Biochemist: The target is the thiamine biosynthesis protein ThiS from Thermodesulfobacteriota: MRITVNGQPETTTARTIDQLIFGKGLIPERLVVEHNRVVVPQAQWPDSQLQEDDVLELLSFVGGG

The starting binder is a nanobody, numbered sequentially along its chain: EVQLVESGGGLVQPGRSLTLSCAASGFTFSDNDMGWYRQAPGKQRELVAAILSGGTYYADSVKGRFTISRDNAKNSIYLQMNSLRPEDTALYYCAKFVRDYGDSGVTVIYDYWGQGTQVTVSS

Predicted starting complex, target first:
Amino acid sequence: MRITVNGQPETTTARTIDQLIFGKGLIPERLVVEHNRVVVPQAQWPDSQLQEDDVLELLSFVGGG
Amino acid sequence: EVQLVESGGGLVQPGRSLTLSCAASGFTFSDNDMGWYRQAPGKQRELVAAILSGGTYYADSVKGRFTISRDNAKNSIYLQMNSLRPEDTALYYCAKFVRDYGDSGVTVIYDYWGQGTQVTVSS
């Protein structure tokens, strides 16, 4: 399946947002996900299905000033 | 020149409400990611709420109690804080964010912030 993550096209076998995040080894704390330009809360990631040509923004909020 | 001015803080009892305001100037307000973070003495900065192009985000510690909103006509964002607890005591900052697109992901950087407004929740 081809998707766009943070502006870069990639091929993934992940079927859900949860699988994509876990498969990338990202720390879900302080991570905000926009799926097709809509914020998706972490509680919904396991139920959020990925489709061909989906656009995701994986936003990391840095706490240092 | 970018300026962010926070207001609305104060001393309140637990269970009460406050509304924080942030007046912005010096940039095109309507297209910018903005939000609130807080810092208590000796503690790390905590993102409280953000208003992004895709919607709103809330930290788990405030979800269901705090509401962020935006008024583009007044170049302002607001934080409605309900059911305040002593652990909400902190200096609250309004921030303008930028997204920094790198090879490993998107980092959200605090581009500008104000001087802060103090919220104290105590009996």
């Amino acid at each position: 399946m081809r998707i766009t993550v943070n502006g870069q096209p990639e091929t993934t076998t992940a079927r859900t947002i949860d699988q994509l995040i876990f498969g990338k080894g990202l720390i879900p704390e302080r991570l905000v996900v926009e799926h097709n330009r809509v914020v998706v809360p972490q509680a919904q990631w396991p139920d959020s299905q990925l489709q061909e040509d989906d656009v995701l923004e994986l936003l990391s909020f840095v706490g240092g000033g | 020149e970018v300026q962010l001015v926070e207001s609305g803080g104060g001393l309140v009892q637990p269970g009460r409400s406050l509304t924080l305001s942030c007046a912005a100037s010096g940039f095109t307000f309507s297209d910018n990611d903005m939000g609130w973070y807080r810092q208590a003495p000796g503690k790390q900065r905590e993102l409280v709420a953000a208003i992004l192009s895709g919607g709103t985000y809330y930290a788990d510690s405030v979800k269901g109690r705090f509401t962020i909103s935006r008024d583009n006509a007044k170049n302002s964002i607001y934080l409605q804080m309900n059911s305040l607890r002593p652990e909400d005591t902190a200096l609250y900052y309004c921030a303008k964010f930028v997204r920094d697109y790198g090879d490993s992901g998107v980092t959200v950087i605090y581009d500008y912030w104000g001087q802060g407004t103090q919220v104290t929740v105590s009996s």

Structural biologist: All structures and outcomes here are computed predictions, untested by experiment.

Biochemist: What do the binder substitutions T107V and D111P, both in CDR3, do?

Structural biologist: Predicted affinity increases, and this design becomes the current lead. The binder shifts on the target. Its T107 lay against target V62, whereas V107 touches target N6 and L59 and makes backbone hydrogen bonds with L58 and S60, taking over the role of binder V106. P111 meets target V62, where D111 had no steady partner. Binder Y37 also gains a hydrogen bond to the target's V62 backbone, and binder A50 reaches target F61. Neither substitution can be credited alone.

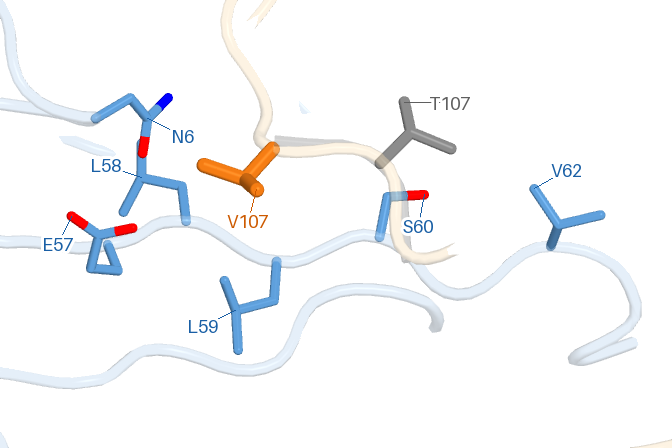
T107V near target N6, L58, L59, S60 and V62, with the old side chain gray, the new one orange and target residues blue. Here and below, any dashes link polar atoms that lie close in one sampled model; the description keeps to bonds found in a majority of the models.

Biochemist: Building on that, what about L52T and Y57S in CDR2?

Structural biologist: That design falls far behind in the prediction. In the current lead, L52 rests on target F61 and Y57 on target V32. Smaller, polar side chains probably cover this hydrophobic surface poorly, though the variant has no reliable placement to inspect.

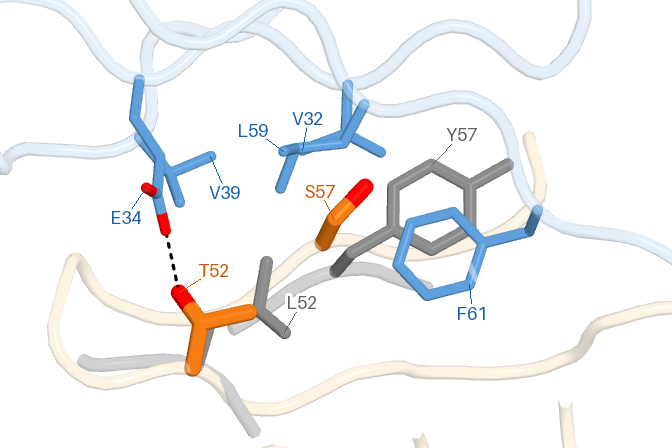
L52T and Y57S beside target V32, V39 and F61.

Biochemist: And F97I with Y101G in CDR3?

Structural biologist: It is expected to be a much weaker binder. Binder F97 normally contacts target F61, while Y101 lies against target N6 and E57 and hydrogen bonds to the latter. No convincing complex emerges, plausibly because both aromatic rings are gone.

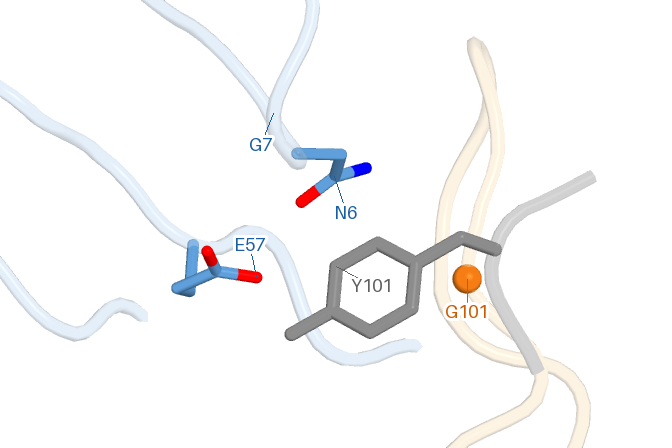
Y101G with target N6, G7 and E57.

Biochemist: How do F97E and R99E, in the same loop, fare?

Structural biologist: Predicted affinity decreases sharply. Binder R99 forms salt bridges with target E34 and E57, so a glutamate there would probably be repelled. F97E would also put a charge against the target's F61 ring. Both are inferences, since the variant's position is uncertain.

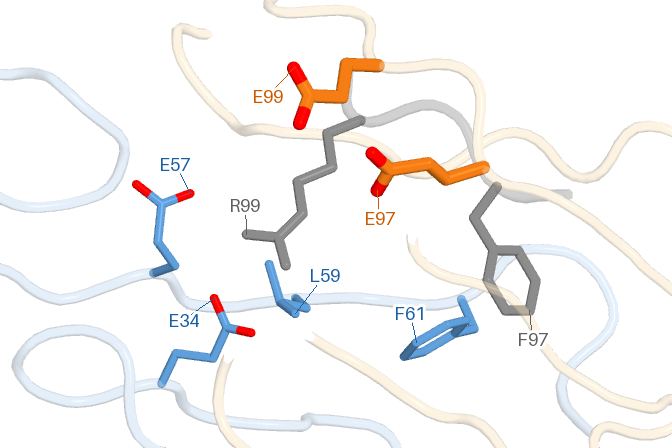
R99E and F97E laid onto the earlier design's pose, near target E34, E57, L59 and F61.

Biochemist: What happens with D100V and V107A, also in CDR3?

Structural biologist: The design comes out behind in the prediction. Binder position 100 has no steady target contact with either residue. A107 keeps the backbone bonds to target L58 and S60 but loses valine's contacts with N6 and L59. That lost packing is the likelier cause, and a new backbone hydrogen bond from binder G54 to target E34 apparently does not compensate.

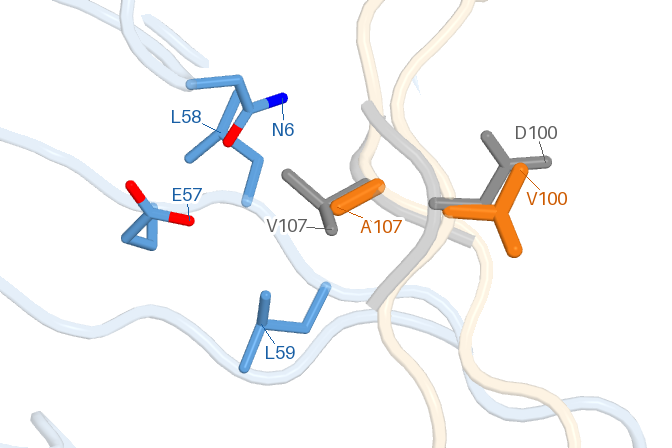
V107A and D100V with target N6, E57, L58 and L59.

Biochemist: What about G54L in CDR2 with I109V in CDR3?

Structural biologist: Predicted affinity is about unchanged, and the current lead stays. Binder position 54 trades its backbone bond with target V39 for one with target R37, which the leucine also touches. V109, though smaller, preserves isoleucine's contacts with target L59, S60 and F61 and its backbone bonds to S60 and V62.

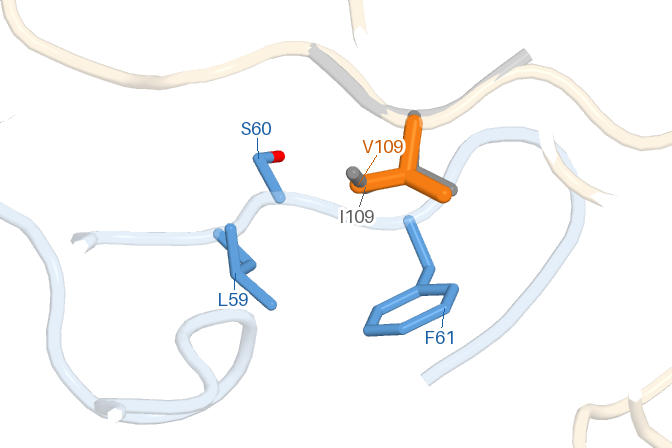
I109V against target L59, S60 and F61.

Biochemist: And A50V with G55L, both in CDR2?

Structural biologist: This pair comes out far behind in the prediction. Binder A50 sits against target F61, and G55 only grazes target V39. Larger side chains may crowd the interface or distort the loop, but there is no dependable arrangement from which to tell.

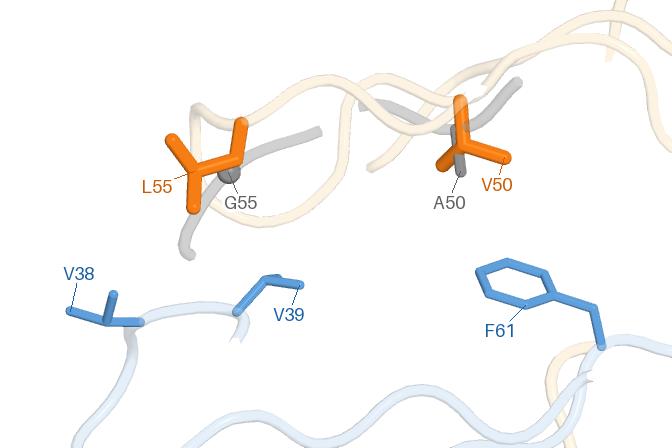
G55L and A50V near target V38, V39 and F61.

Biochemist: What do Y101F and V106L do in CDR3?

Structural biologist: They lower predicted affinity greatly, leaving the binding mode unresolved. Phenylalanine lacks the hydroxyl that presumably makes tyrosine's hydrogen bond to target E57. Binder V106 fits against target L26 and S60, where leucine may be too long. Either change could be responsible.

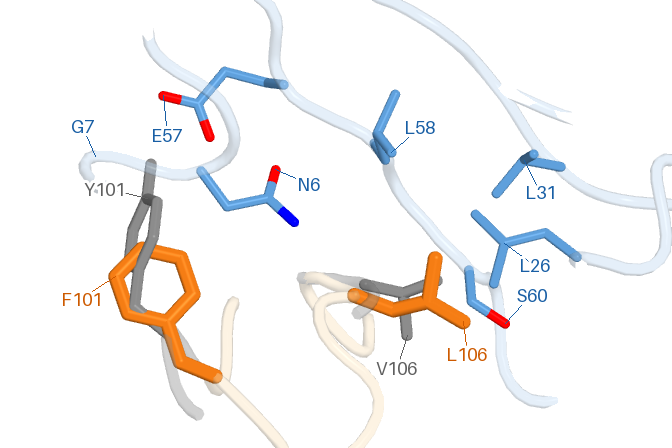
V106L and Y101F with target N6, L26, E57 and S60.

Biochemist: How about R99G and V106D in that loop?

Structural biologist: A much weaker binder is expected, and it cannot be placed with confidence. Glycine removes the side chain that bridges target E34 and E57 and leans on L59. Aspartate would bring a charge next to the target's hydrophobic L26, probably another poor match.

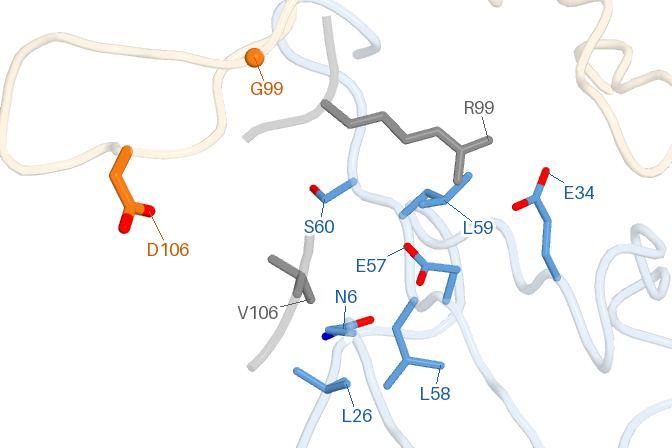
V106D and R99G laid onto the earlier design's pose, near target L26, E34, E57 and L59.

Biochemist: What about G54D in CDR2 with I109V in CDR3?

Structural biologist: This design comes out ahead in the prediction and becomes the current lead. V109 again keeps isoleucine's contacts. D54 moves its backbone bond from target V39 to R37 and rests against that arginine. Nearby, binder S53 gains a hydrogen bond to target E34 and contact with R37, while binder L52 reaches target V39. The design with G54L and I109V only drew level, so the advantage points to aspartate, whose negative charge probably suits the arginine.

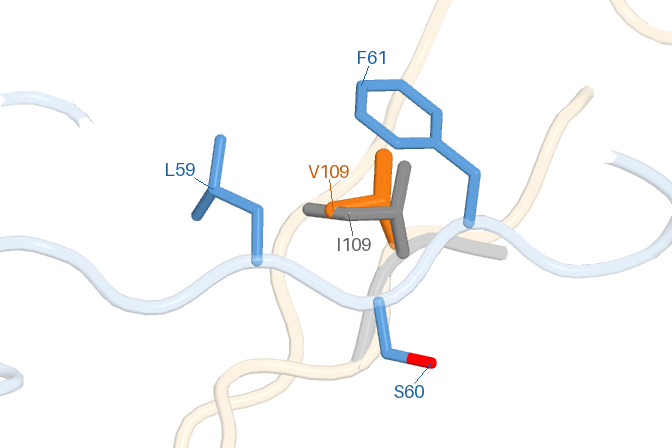
I109V beside target L59, S60 and F61.

Biochemist: From there, what do A50N in CDR2 and V107Y in CDR3 do?

Structural biologist: Predicted affinity drops steeply, with no trustworthy model of the complex. Asparagine would put a polar group where alanine meets target F61. Tyrosine may be too bulky for valine's place against target N6 and L59, and could disturb the backbone pairing there.

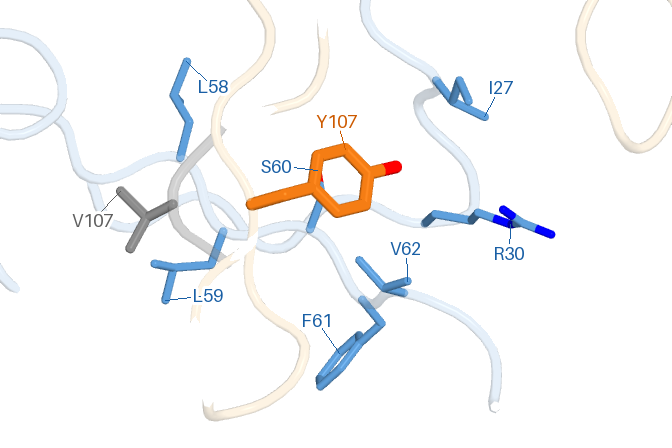
V107Y with target L58, L59, S60 and F61.

Biochemist: And T56F in CDR2 with Y110R in CDR3?

Structural biologist: That is expected to be a stronger binder, and it becomes the current lead. Binder position 56 only brushes target V39 before and after, and R110 has less contact with target V62 than Y110 had. The contacts do not explain the gain.

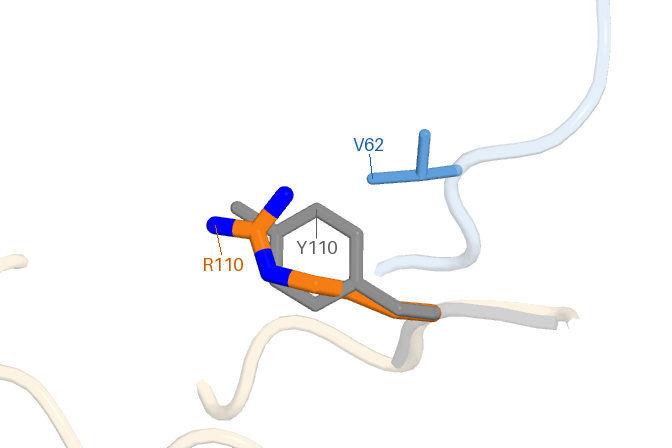
Y110R beside target V62.

Biochemist: How does that design respond to F56A in CDR2 and Y101G in CDR3?

Structural biologist: Its predicted affinity decreases greatly, and no clear binding geometry remains. Binder F56 hardly reaches target V39, whereas Y101 engages target N6 and E57. Losing the tyrosine seems the likelier cause, though position 56 may contribute.

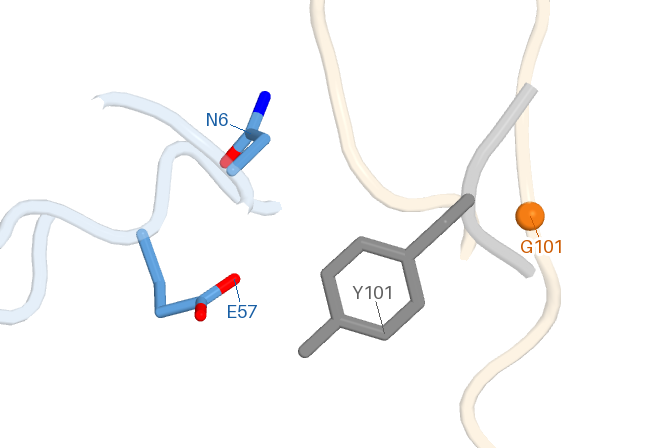
Y101G near target N6 and E57.

Biochemist: What about Y101T and G105L, both in CDR3?

Structural biologist: The design trails the current lead in the prediction. T101 loses tyrosine's contacts with target N6 and E57, and binder R99 loses its salt bridge to E57, suggesting that the tyrosine helps organize this polar patch. L105 keeps glycine's backbone bond to target N6 and adds contact with target L26, apparently too little to make up the loss.

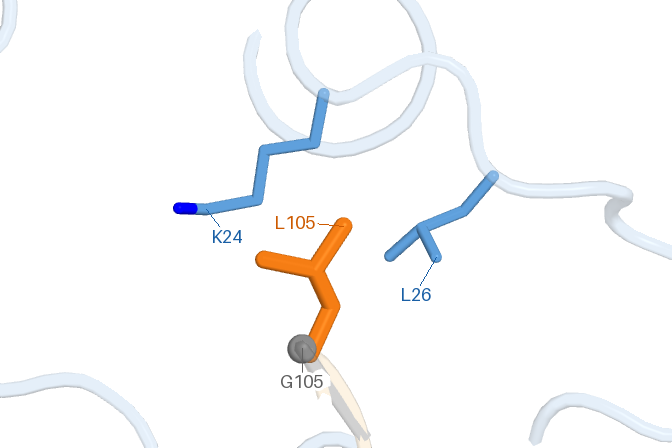
G105L with target K24 and L26.

Biochemist: And F56L with Y57Q in CDR2?

Structural biologist: A weaker binder is expected. L56 still skims target V39, and Q57 still touches target V32, although glutamine probably suits that nonpolar partner less than a ring does. Binder D54 loses the packing and salt bridge it has with target R37 in the current lead. That may outweigh the contacts gained by binder Y37 and A50 with target V62 and F61, respectively.

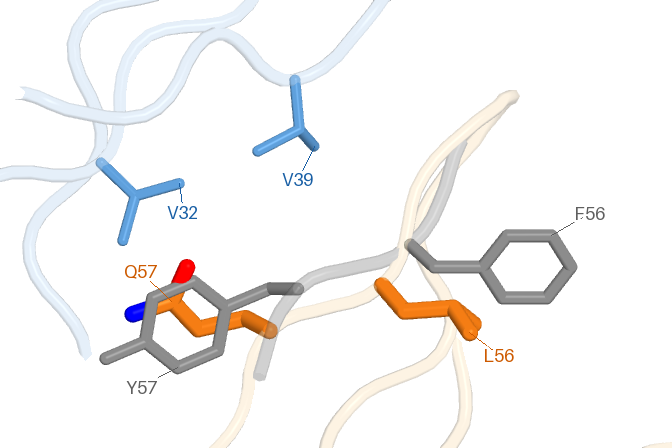
Y57Q and F56L beside target V32 and V39.

Biochemist: What comes of Y57N in CDR2 and V109S in CDR3?

Structural biologist: Predicted affinity decreases. N57 stays on target V32, and S109 retains the backbone bonds and contact with target F61 but no longer reaches L59. Binder S53 lets go of target E34 and R37, and binder D54 loses its backbone bond to R37. Despite some new packing elsewhere, both loops seem less well anchored.

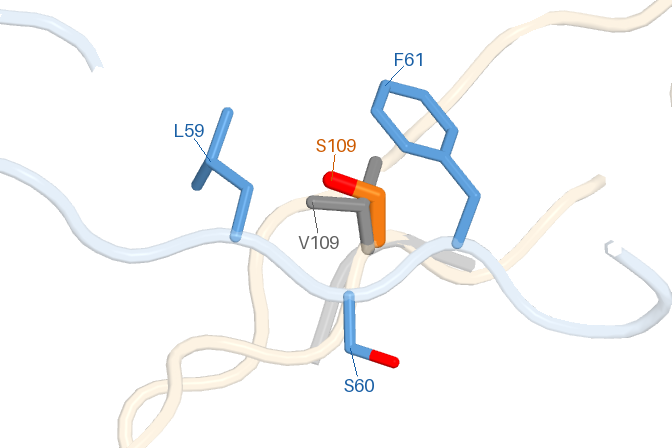
V109S against target L59, S60 and F61.

Biochemist: How do V106P and V109I in CDR3 fare?

Structural biologist: They come out far behind in the prediction. P106 keeps valine's contact with target L26 but exchanges S60 for L31. I109 keeps its predecessor's contacts and adds packing against target S60. Earlier leads carried that isoleucine, so suspicion falls on proline, which may strain the backbone beside the paired strand.

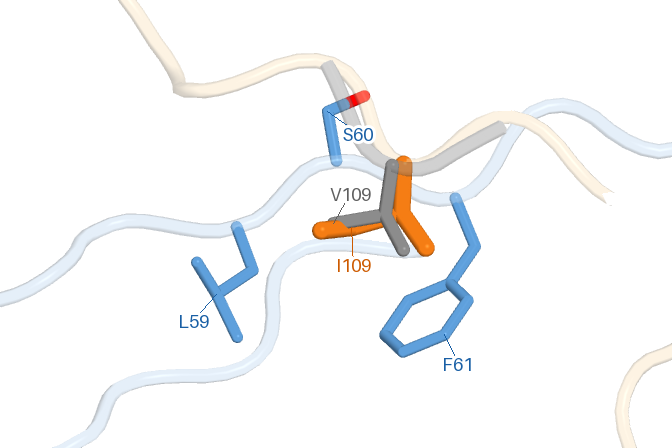
V109I with target L59, S60 and F61.

Biochemist: What about F56W in CDR2 and P111I in CDR3?

Structural biologist: The design is expected to bind far more weakly, and its orientation is uncertain. Binder P111 rests on target V62 and may hold the loop in a shape that isoleucine cannot. F56 has only marginal contact with target V39, but an effect of the larger tryptophan cannot be excluded.

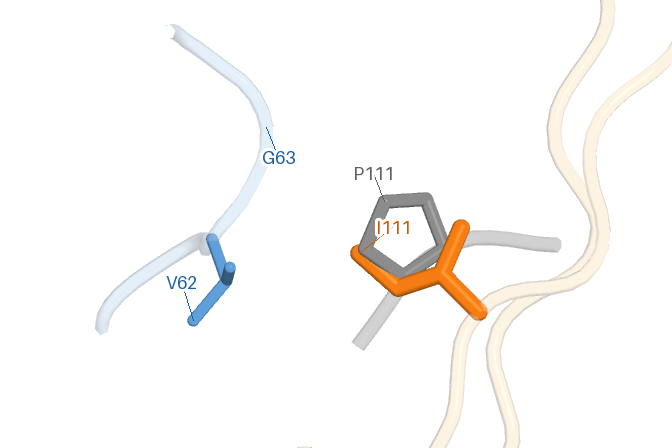
P111I laid onto the earlier design's pose, near target V62 and G63.

Biochemist: Which design is best overall?

Structural biologist: The one carrying G54D, T56F, T107V, I109V, Y110R and D111P. It comes out far ahead of the start in the prediction, with moderate confidence in its interface.

Its sequence is: EVQLVESGGGLVQPGRSLTLSCAASGFTFSDNDMGWYRQAPGKQRELVAAILSDGFYYADSVKGRFTISRDNAKNSIYLQMNSLRPEDTALYYCAKFVRDYGDSGVVVVRPYWGQGTQVTVSS

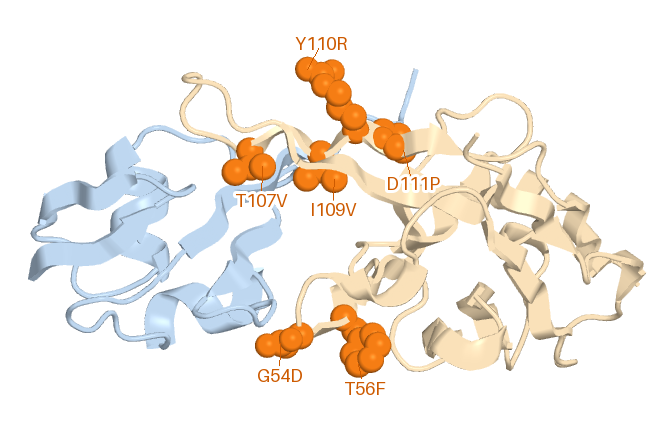
The whole final complex, with the target pale blue, the binder pale orange and side chains that differ from the start as orange spheres.

Biochemist: So what does this target want from a binder?

Structural biologist: The predictions favor a CDR3 that pairs its backbone with target L58, S60 and V62. Compact hydrophobic side chains suit that stretch of the binder: valine at 106 and 107, valine or isoleucine at 109, and proline at 111. They also favor nonpolar cover for target F61 from binder L47, L52 and F97, and binder Y57 over target V32.

At the polar patch, the favored binder offers R99 to target E34 and E57, Y101 to target N6 and E57, S53 to target E34, and an acidic residue at 54 to target R37.

The substitutions come in pairs, so individual roles remain inferences. Still, the predictions argue against removing or reversing the charge at binder position 99, replacing Y101, putting polar groups on the hydrophobic contacts, introducing proline at 106, or adding bulk at 50, 55 or 107.